A protein surface that mixes oily side chains with charged ones poses a problem for any binder: covering the nonpolar groups releases water, but covering a charge is costly unless a partner is supplied. The site considered here, on a Pseudorhodoferax transcriptional regulator with an XRE-family helix-turn-helix domain, set methionine, leucine, proline and valine among arginines, a lysine and glutamines. All structures and effects described here were computed, and none was measured by experiment.

Target sequence: MRDRLPPSALMLRMRFGATLKGRRQDLGFTQGDIAERLGIEANMVSQVERGVTALPMHDLQRWAAALRMPKAALADRFAFYNLPDFYCARYNKDPYAVEELARPALTARSAPGRPAERGARDRREP

Starting binder, a 66-residue minibinder: SIEEIKRILVESLYRIYDSYLDKLDKLINKAHEEGDEEEEEELTKISNNFEEAIEKLMVAIMNIGQ

Folding the sequences together gives this model.
């Protein structure tokens, strides 16, 4: 249970949720459509998109399917926004650089794709 | 301190963000269920603009003293 986050972590969670919302909107799906596919309440989809509730890690593959995203692409975004220390360790990134990316810019809904020389590139299908 | 003020302001903005987006999401879903496409589209634009405005404000606060 999380009562409070530091400002940078809070903004990262908001941005992750906004990324999911943007993908859903691009597909023309409602929160109800996603909720039905996942077998959950529409309010839970809303809470994840607002950053109030973390996307459950055990459901990550089901969320990727519902949002028509490659599983690896969603996993990378999840790690970047919710587990930045893990992301840095996995992809040999400077933790200082990850904190800088968490510092918000005026352009929203961006996340790094596959870092260079870290592994296979994920393919995202519309 | 400046950092404490920044934290308080960002937390306050987050509560406003969460409360209003929760209401907007419910209104958007209701408009969709009723087949009111014009209302659904307008509320969606309002929600997206509100989200962007709050994020921009949070960015500005975090950049104080930078």
């Amino acid at each position: 249970m999380r009562d409070r986050l530091p400002p940078s972590a809070l903004m990262l969670r908001m941005r992750f949720g906004a990324t999911l919302k943007g993908r859903r909107q691009d597909l023309g799906f409602t929160q109800g459509d996603i909720a039905e596919r996942l077998g959950i309440e529409a309010n839970m989809v809303s809470q994840v998109e607002r950053g109030v509730t973390a996307l459950p890690m055990h459901d990550l593959q089901r969320w990727a399917a519902a949002l028509r995203m490659p599983k690896a692409a969603l996993a990378d975004r999840f790690a970047f926004y919710n587990l930045p220390d893990f992301y840095c360790a996995r992809y040999n990134k400077d933790p200082y650089a990850v904190e800088e990316l968490a510092r918000p810019a005026l352009t929203a809904r961006s996340a790094p794709g596959r870092p260079a020389e870290r592994g296979a590139r994920d393919r995202r299908e519309p | 301190s400046i950092e404490e003020i920044k934290r308080i302001l960002v937390e306050s903005l987050y509560r406003i963000y969460d409360s209003y987006l929760d209401k907007l999401d419910k209104l958007i879903n209701k408009a969709h269920e009723e087949g009111d496409e014009e209302e659904e589209e307008e509320l969606t634009k309002i929600s997206n603009n509100f989200e962007e405005a709050i994020e921009k404000l949070m960015v500005a606060i975090m950049n104080i003293g930078q």

The binder met the target with two helices. The first ran from the target's Pro7 past Leu10, Met14 and Arg50 to Gln31, while the second lay against the target's Met11, Arg15, Lys21 and Gln25. Each step altered the running best, initially this starting design, and was judged against it.

## Step 1: binder position 14

The model indicated that changing Tyr14 to Pro greatly weakened the interface, and the replacement was dropped. The tyrosine, in the first helix, had rested on the target's Leu10 and Met14 and hydrogen-bonded to the backbone of its Val52. With proline, no reliable binding arrangement emerged. Proline lacks both the aromatic ring and the backbone NH that a helix needs, so packing and helix shape probably suffered together.

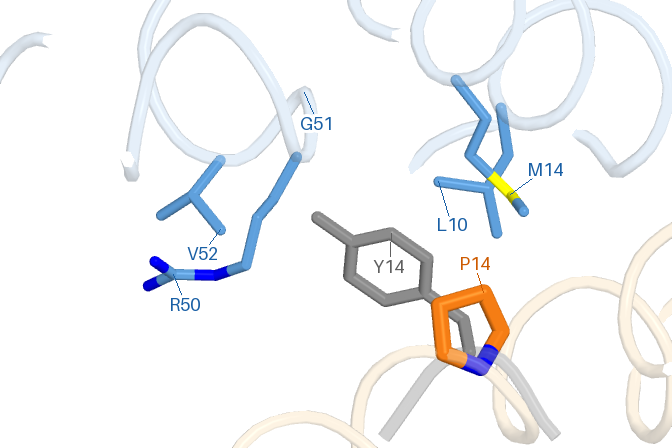
Binder Tyr14 to Pro, laid onto the earlier design's pose, with the old side chain gray, the new one orange and target residues Leu10, Met14 and Val52 blue. Throughout, dashed lines are the polar contacts of just the one model drawn; the text goes by what most predictions agree on, which may be fewer bonds.

## Step 2: binder position 48

The Asn48 to Tyr variant was predicted to bind far worse and was set aside. In the second helix, the asparagine had hydrogen-bonded to the target's Gln25. Tyrosine bonded instead to the backbone of the target's Thr107, and the binder's Val59 lost touch with the target's Pro104. The bulky ring may have displaced this late stretch of the target chain while giving up a well-matched amide partner.

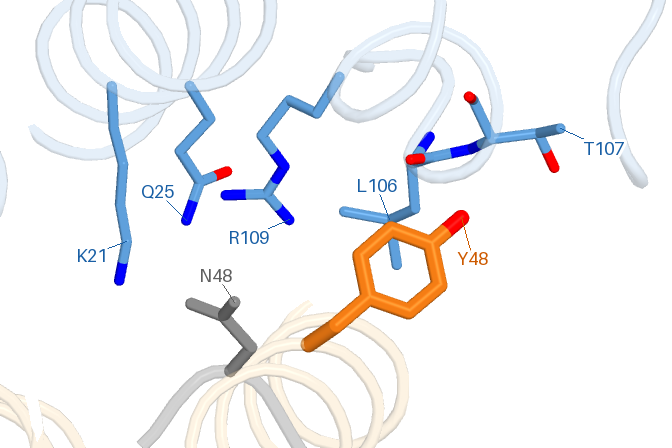
Binder Asn48 to Tyr, with target residues Lys21, Gln25 and Thr107.

## Step 3: binder position 56

In the calculations, Lys56 to Gly left the binder about as sticky toward the target as before, and lysine stayed. This second-helix side chain had leaned on the target's Leu106, whereas glycine made no lasting contact. That contact apparently contributed little.

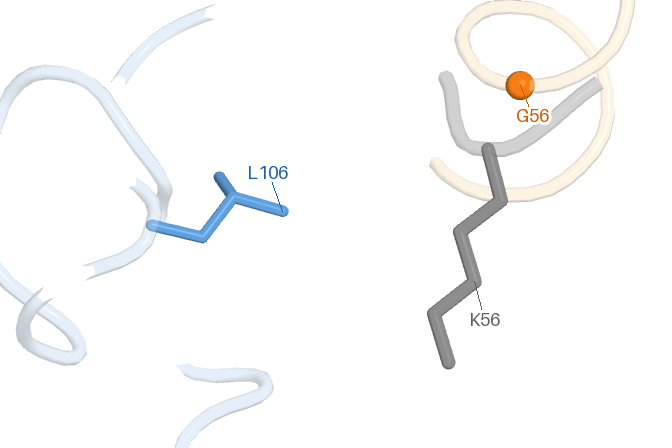
Binder Lys56 to Gly, with target residue Leu106.

## Step 4: binder position 14

In simulations of the complex, the Tyr14 to Phe variant was predicted to bind more favorably, and it became the running best. Removing the hydroxyl ended the hydrogen bond to the target's Val52 backbone, but the ring kept its place on the target's Leu10 and Met14 and now packed against Val52 too. The binder's Tyr17 also gained a hydrogen bond to the backbone of the target's Arg50. In such nonpolar surroundings, the hydroxyl's bond may not have repaid the cost of taking it out of water.

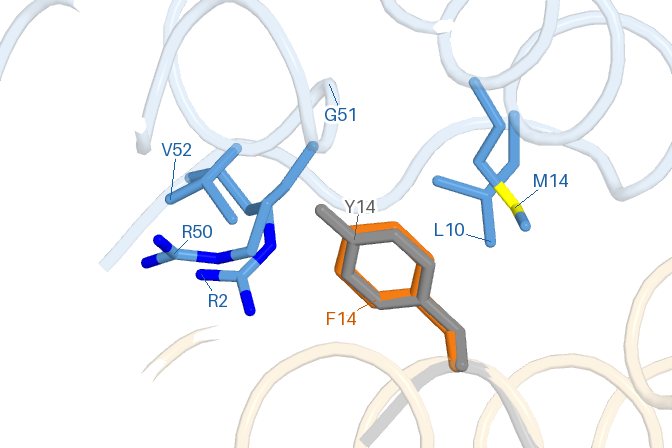
Binder Tyr14 to Phe, with target residues Leu10, Met14, Arg50 and Val52.

## Step 5: binder position 7

The Arg7 to Glu variant was computed to perform on par with the running best and was not kept. Both side chains, early in the first helix, lay against the target's Pro7. Since reversing the charge mattered so little, the contact probably relied on the carbon stem that the two share.

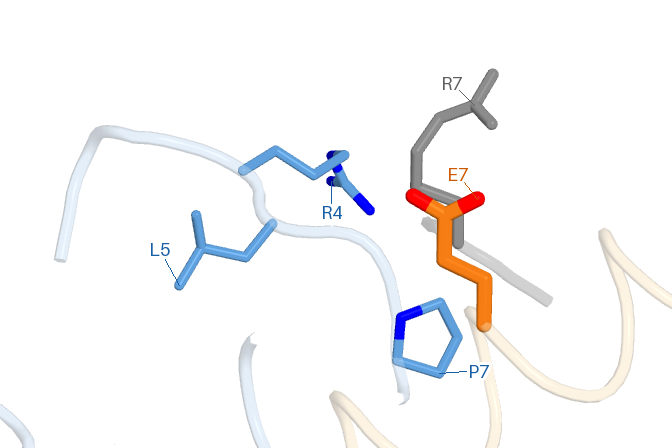
Binder Arg7 to Glu, with target residues Arg4, Leu5 and Pro7.

## Step 6: binder position 17

Tyr17 to Glu made for a far poorer predicted binder than the running best, so tyrosine remained. Its ring, on the first helix, had covered the target's Met14 and Arg50, alongside the hydrogen bond to the Arg50 backbone. The glutamate variant could not be placed on the target with confidence. An acid might seem a natural partner for arginine, but it offered no flat face and would have brought a charge close to methionine.

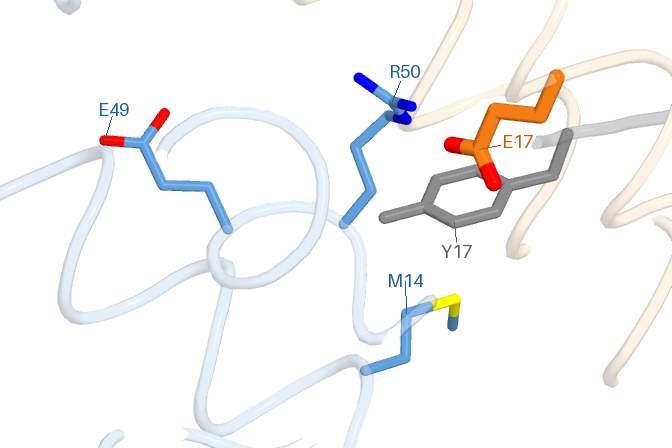
Binder Tyr17 to Glu, with target residues Met14, Glu49 and Arg50.

## Step 7: binder positions 22 and 25

According to the model, Asp22 to Pro together with Asp25 to Ile severely weakened the interface, and both were discarded. Each aspartate in the first helix had formed a salt bridge with the target's Arg50, and Asp25 had also hydrogen-bonded to the target's Gln31 and Ser46. No dependable pose was found for the variant. A proline within the helix and the loss of polar partners were both plausible causes, and this step could not separate them.

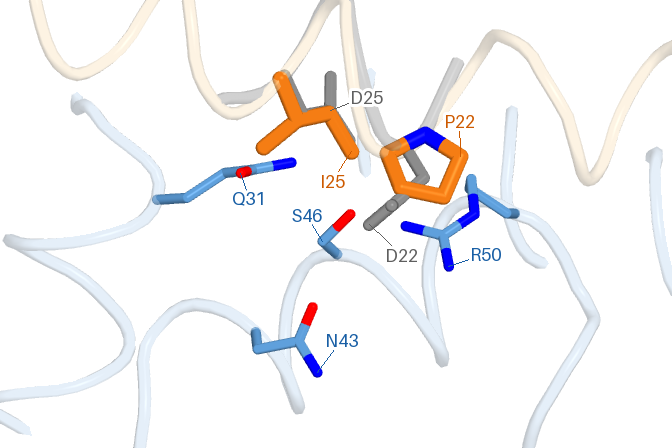
Binder Asp22 to Pro and Asp25 to Ile, laid onto the earlier design's pose, with target residues Gln31, Ser46 and Arg50.

## Step 8: binder position 55

The Glu55 to Leu variant was expected to bind better, and it was carried forward as the running best. The second-helix glutamate had formed a salt bridge with the target's Arg15. Leucine gave that up and packed on the target's Met14, while the binder's Val59 picked up a contact with the target's Leu101. Extending the nonpolar cover over the methionine was probably worth more than an ion pair competing with water.

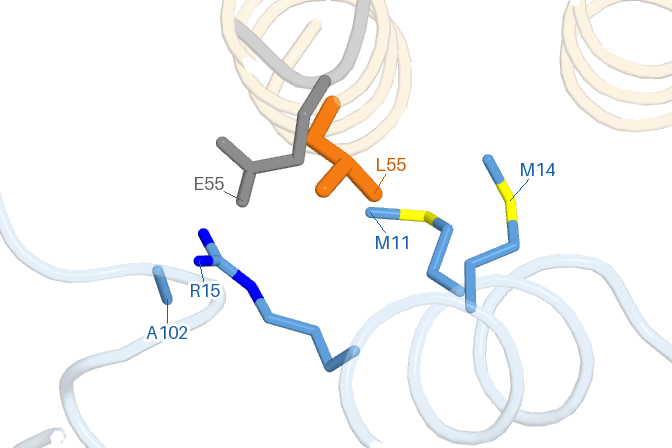
Binder Glu55 to Leu, with target residues Met11, Met14 and Arg15.

## Step 9: binder position 17

Tyr17 to His rendered the modelled binder neither more nor less sticky, and the running best stood. Histidine still lay on the target's Met14 and Arg50 but lacked the hydrogen bond to the Arg50 backbone, and the binder's Phe14 gained a contact with the target's Gly51. Taken with the glutamate result, this suggested that a flat ring mattered more here than that bond.

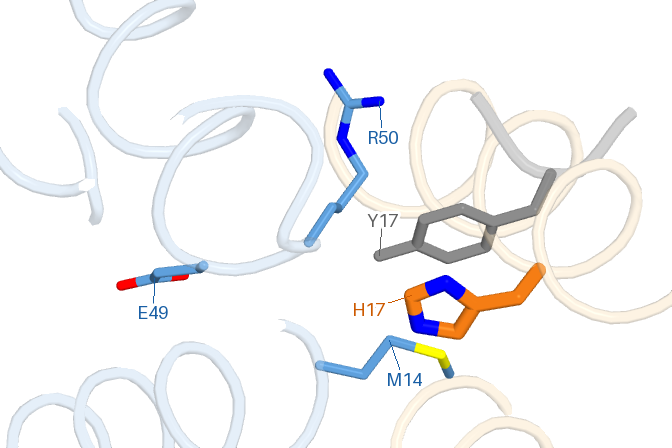
Binder Tyr17 to His, with target residues Met14, Glu49 and Arg50.

## Step 10: binder position 62

In the simulated complex, the Met62 to Phe variant was predicted to bind less favorably than the running best and was dropped. Methionine, late in the second helix, had nestled against the target's Pro7 and Met11. Phenylalanine touched both and reached the target's Val98 as well, so the contacts alone did not explain the decline. A rigid ring may simply have fitted less comfortably than a flexible chain.

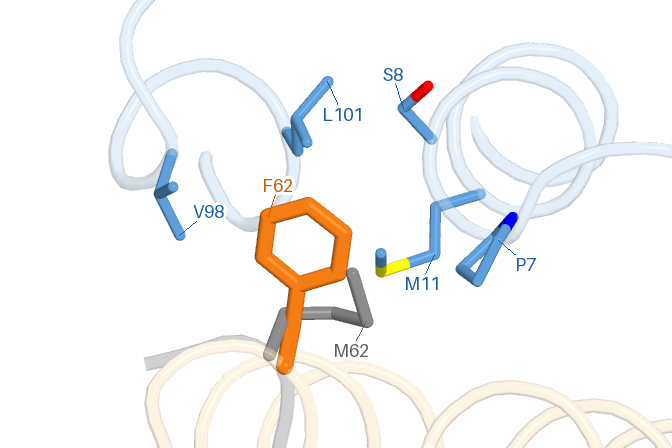
Binder Met62 to Phe, with target residues Pro7, Met11 and Val98.

## Step 11: binder position 32

The His32 to Tyr variant performed about as well as the running best in the prediction, and histidine was retained. Either ring, far along the first helix, rested on a loop of the target at Thr30. The larger one found no new partner, consistent with a tolerant position at the edge of the site.

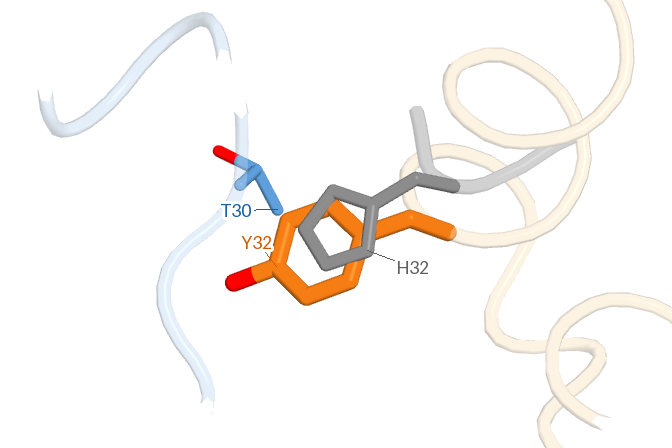
Binder His32 to Tyr, with target residue Thr30.

## Step 12: binder position 14

Relative to the running best, Phe14 to His gave a much poorer computed binder and was not adopted. Histidine kept phenylalanine's contacts with the target's Leu10, Met14 and Val52 but not the one with its Met1. Elsewhere, the binder's Tyr17 lost its bond to the target's Arg50 backbone and its Val59 left the target's Leu101, although its Glu51 gained contact with the target's Ala18. As with the tyrosine hydroxyl, polar atoms seemed unwelcome in this oily patch, and histidine also offered a smaller ring.

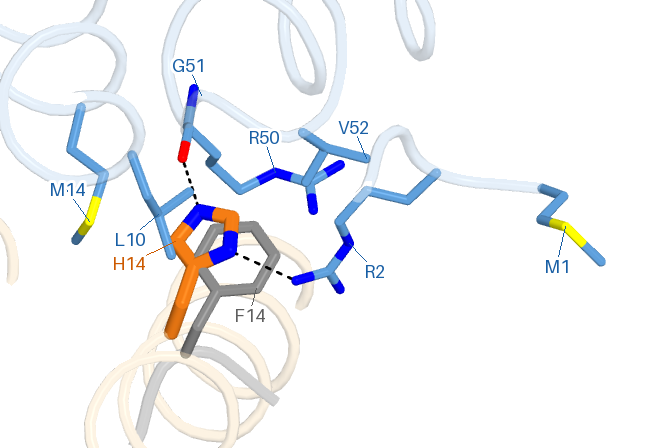
Binder Phe14 to His, with target residues Met1, Leu10, Met14 and Val52.

## Step 13: binder positions 11 and 21

The model found that Glu11 to Tyr together with Leu21 to Glu strengthened the interface, and this first-helix pair entered the running best. At position 11, a salt bridge with the target's Arg4 gave way to packing on the target's Leu10 and a hydrogen bond to its Leu5 backbone. At position 21, glutamate preserved leucine's contact with the target's Arg50 and added a salt bridge with the target's Lys21. Each looked chemically suited to its surroundings, but neither was tried alone, so the credit belonged to the pair.

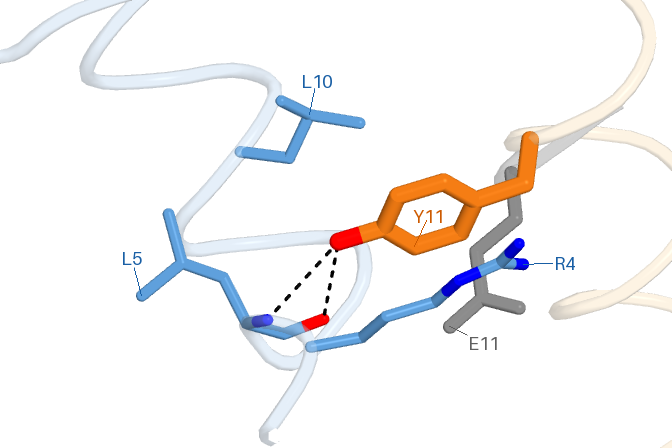
Binder Glu11 to Tyr, with target residues Arg4, Leu5 and Leu10.

## Step 14: binder position 7

Tried on the new running best, the Arg7 to Glu variant was again predicted to bind about equally, and arginine stayed. Both residues still rested on the target's Pro7. Even with the binder's Glu11 gone, the new acid formed no steady salt bridge with the target's Arg4, which supported the view that charge counted for little at position 7.

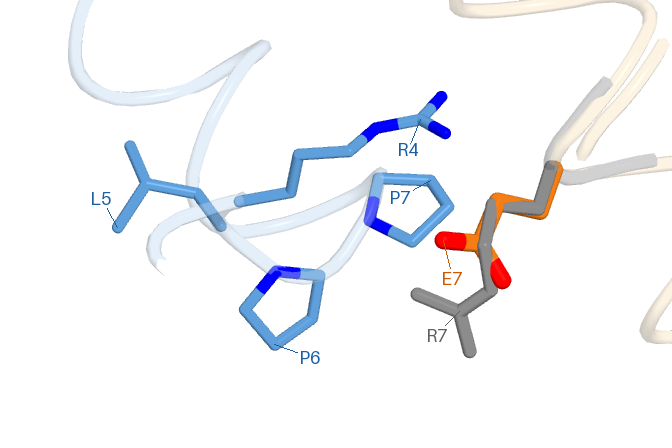
Binder Arg7 to Glu, with target residues Arg4, Pro6 and Pro7.

## Step 15: binder position 22

Asp22 to Tyr left the binder's predicted grip on the target essentially unchanged and was not carried forward. Tyrosine gave up the salt bridge with the target's Arg50 but still packed against that residue. The binder's Asp18 and Asp25 may have satisfied the arginine's charge well enough. The loss of this one bridge was therefore unlikely to explain step 7 by itself.

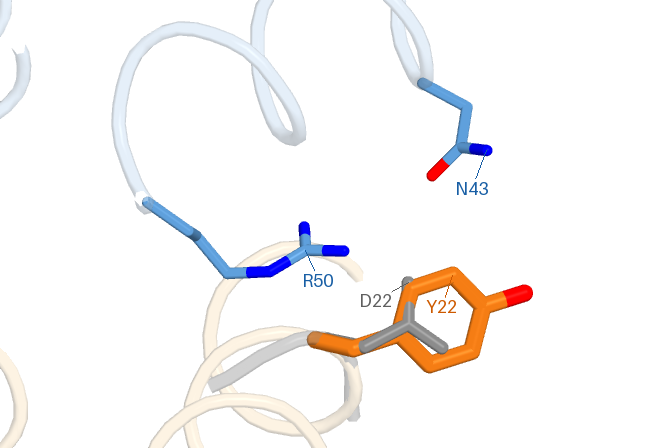
Binder Asp22 to Tyr, with target residues Asn43 and Arg50.

## Step 16: binder position 51

In simulations, the Glu51 to Lys variant was expected to bind about as favorably as the running best, which was kept. Glutamate, in the second helix, had touched the target's Ala18. Lysine did too, while also packing on the target's Met14 and hydrogen-bonding to the target backbone at Met14 and Glu49. The binder's Glu52 gained a salt bridge with the target's Arg15, but its Val59 and Met62 both came away from the target's Met11. The polar gains and nonpolar losses may have cancelled.

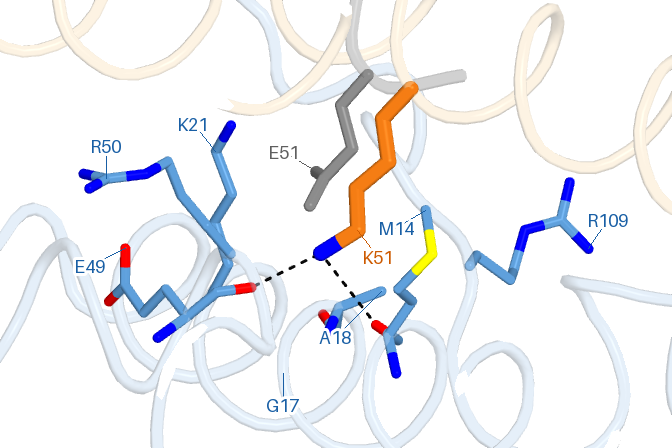
Binder Glu51 to Lys, with target residues Met14, Ala18 and Glu49.

## Step 17: binder position 21

The Glu21 to Phe variant was computed to perform far worse than the running best and was rejected. The ring still touched the target's Arg50, but the salt bridge with the target's Lys21 vanished. Around Arg50, the binder's Tyr17 lost its hydrogen bond and its Asp22 lost its packing, though the backbone of its Asp18 gained a hydrogen bond. Because leucine had served here earlier without a charge, crowding by the ring probably added to the cost of the missing bridge.

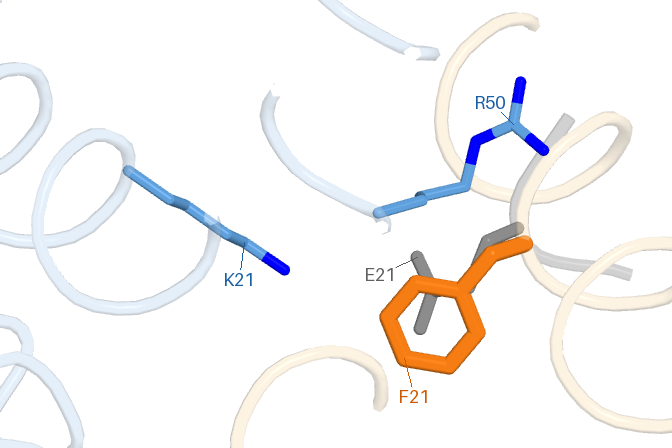
Binder Glu21 to Phe, with target residues Lys21 and Arg50.

## Step 18: binder positions 8 and 41

Ile8 to Glu together with Glu41 to Ala yielded a predicted binder equivalent to the running best, and neither was kept. Neither original residue had made lasting contact with the target, nor did Ala41 in the second helix. Glu8, in the first, formed a salt bridge with the target's Arg4, and the binder's Phe14 reached the target's Gly51. However, the binder's Val59 and Met62 lost contact with the target's Met11, which may have offset those gains.

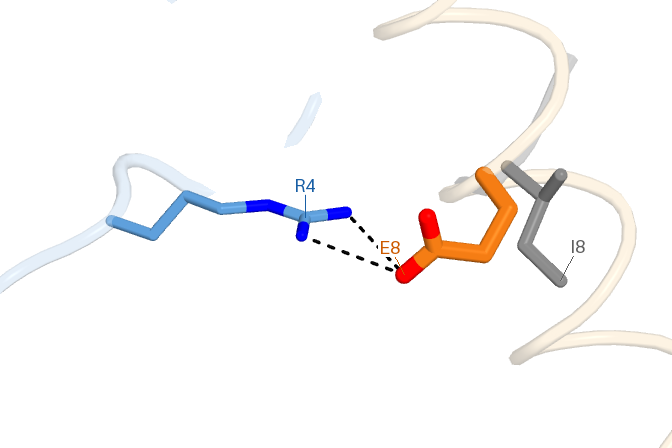
Binder Ile8 to Glu, with target residue Arg4.

## What the target asked of a binder

The best design overall came from step 13 and carried Glu11 to Tyr, Tyr14 to Phe, Leu21 to Glu and Glu55 to Leu. It was predicted to bind far better than the starting design, with a confidently modelled interface.

Final binder: SIEEIKRILVYSLFRIYDSYEDKLDKLINKAHEEGDEEEEEELTKISNNFEEAILKLMVAIMNIGQ

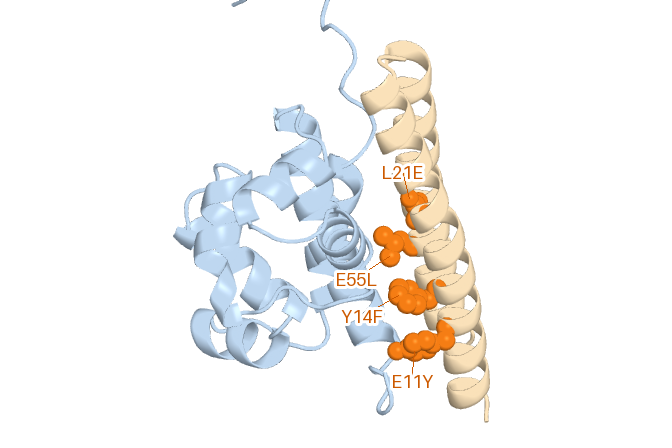
The whole final complex, with the target pale blue, the binder pale orange and the side chains that differ from the start shown as orange spheres.

The predictions favored nonpolar cover for the target's Leu10, Met11, Met14 and Val52. On the binder, that meant phenylalanine at position 14, a flat ring such as tyrosine or histidine at 17, leucine at 55, and methionine in preference to phenylalanine at 62. The binder's Met58 and Val59 also packed on this patch but were never varied.

Beside the patch, the predictions favored acids facing the target's Arg50 and Lys21. The binder's Glu21, introduced along with Tyr11, joined its Asp18, Asp22 and Asp25 there, although Asp22 could give way to tyrosine. The small amide of the binder's Asn48 suited the target's Gln25, while binder positions 7, 32, 51 and 56 tolerated the replacements tried.

The binder changes to avoid, according to the model, were proline or histidine at 14, glutamate at 17, the bulky aromatics tried at 21, 48 and 62, and proline at 22 combined with isoleucine at 25.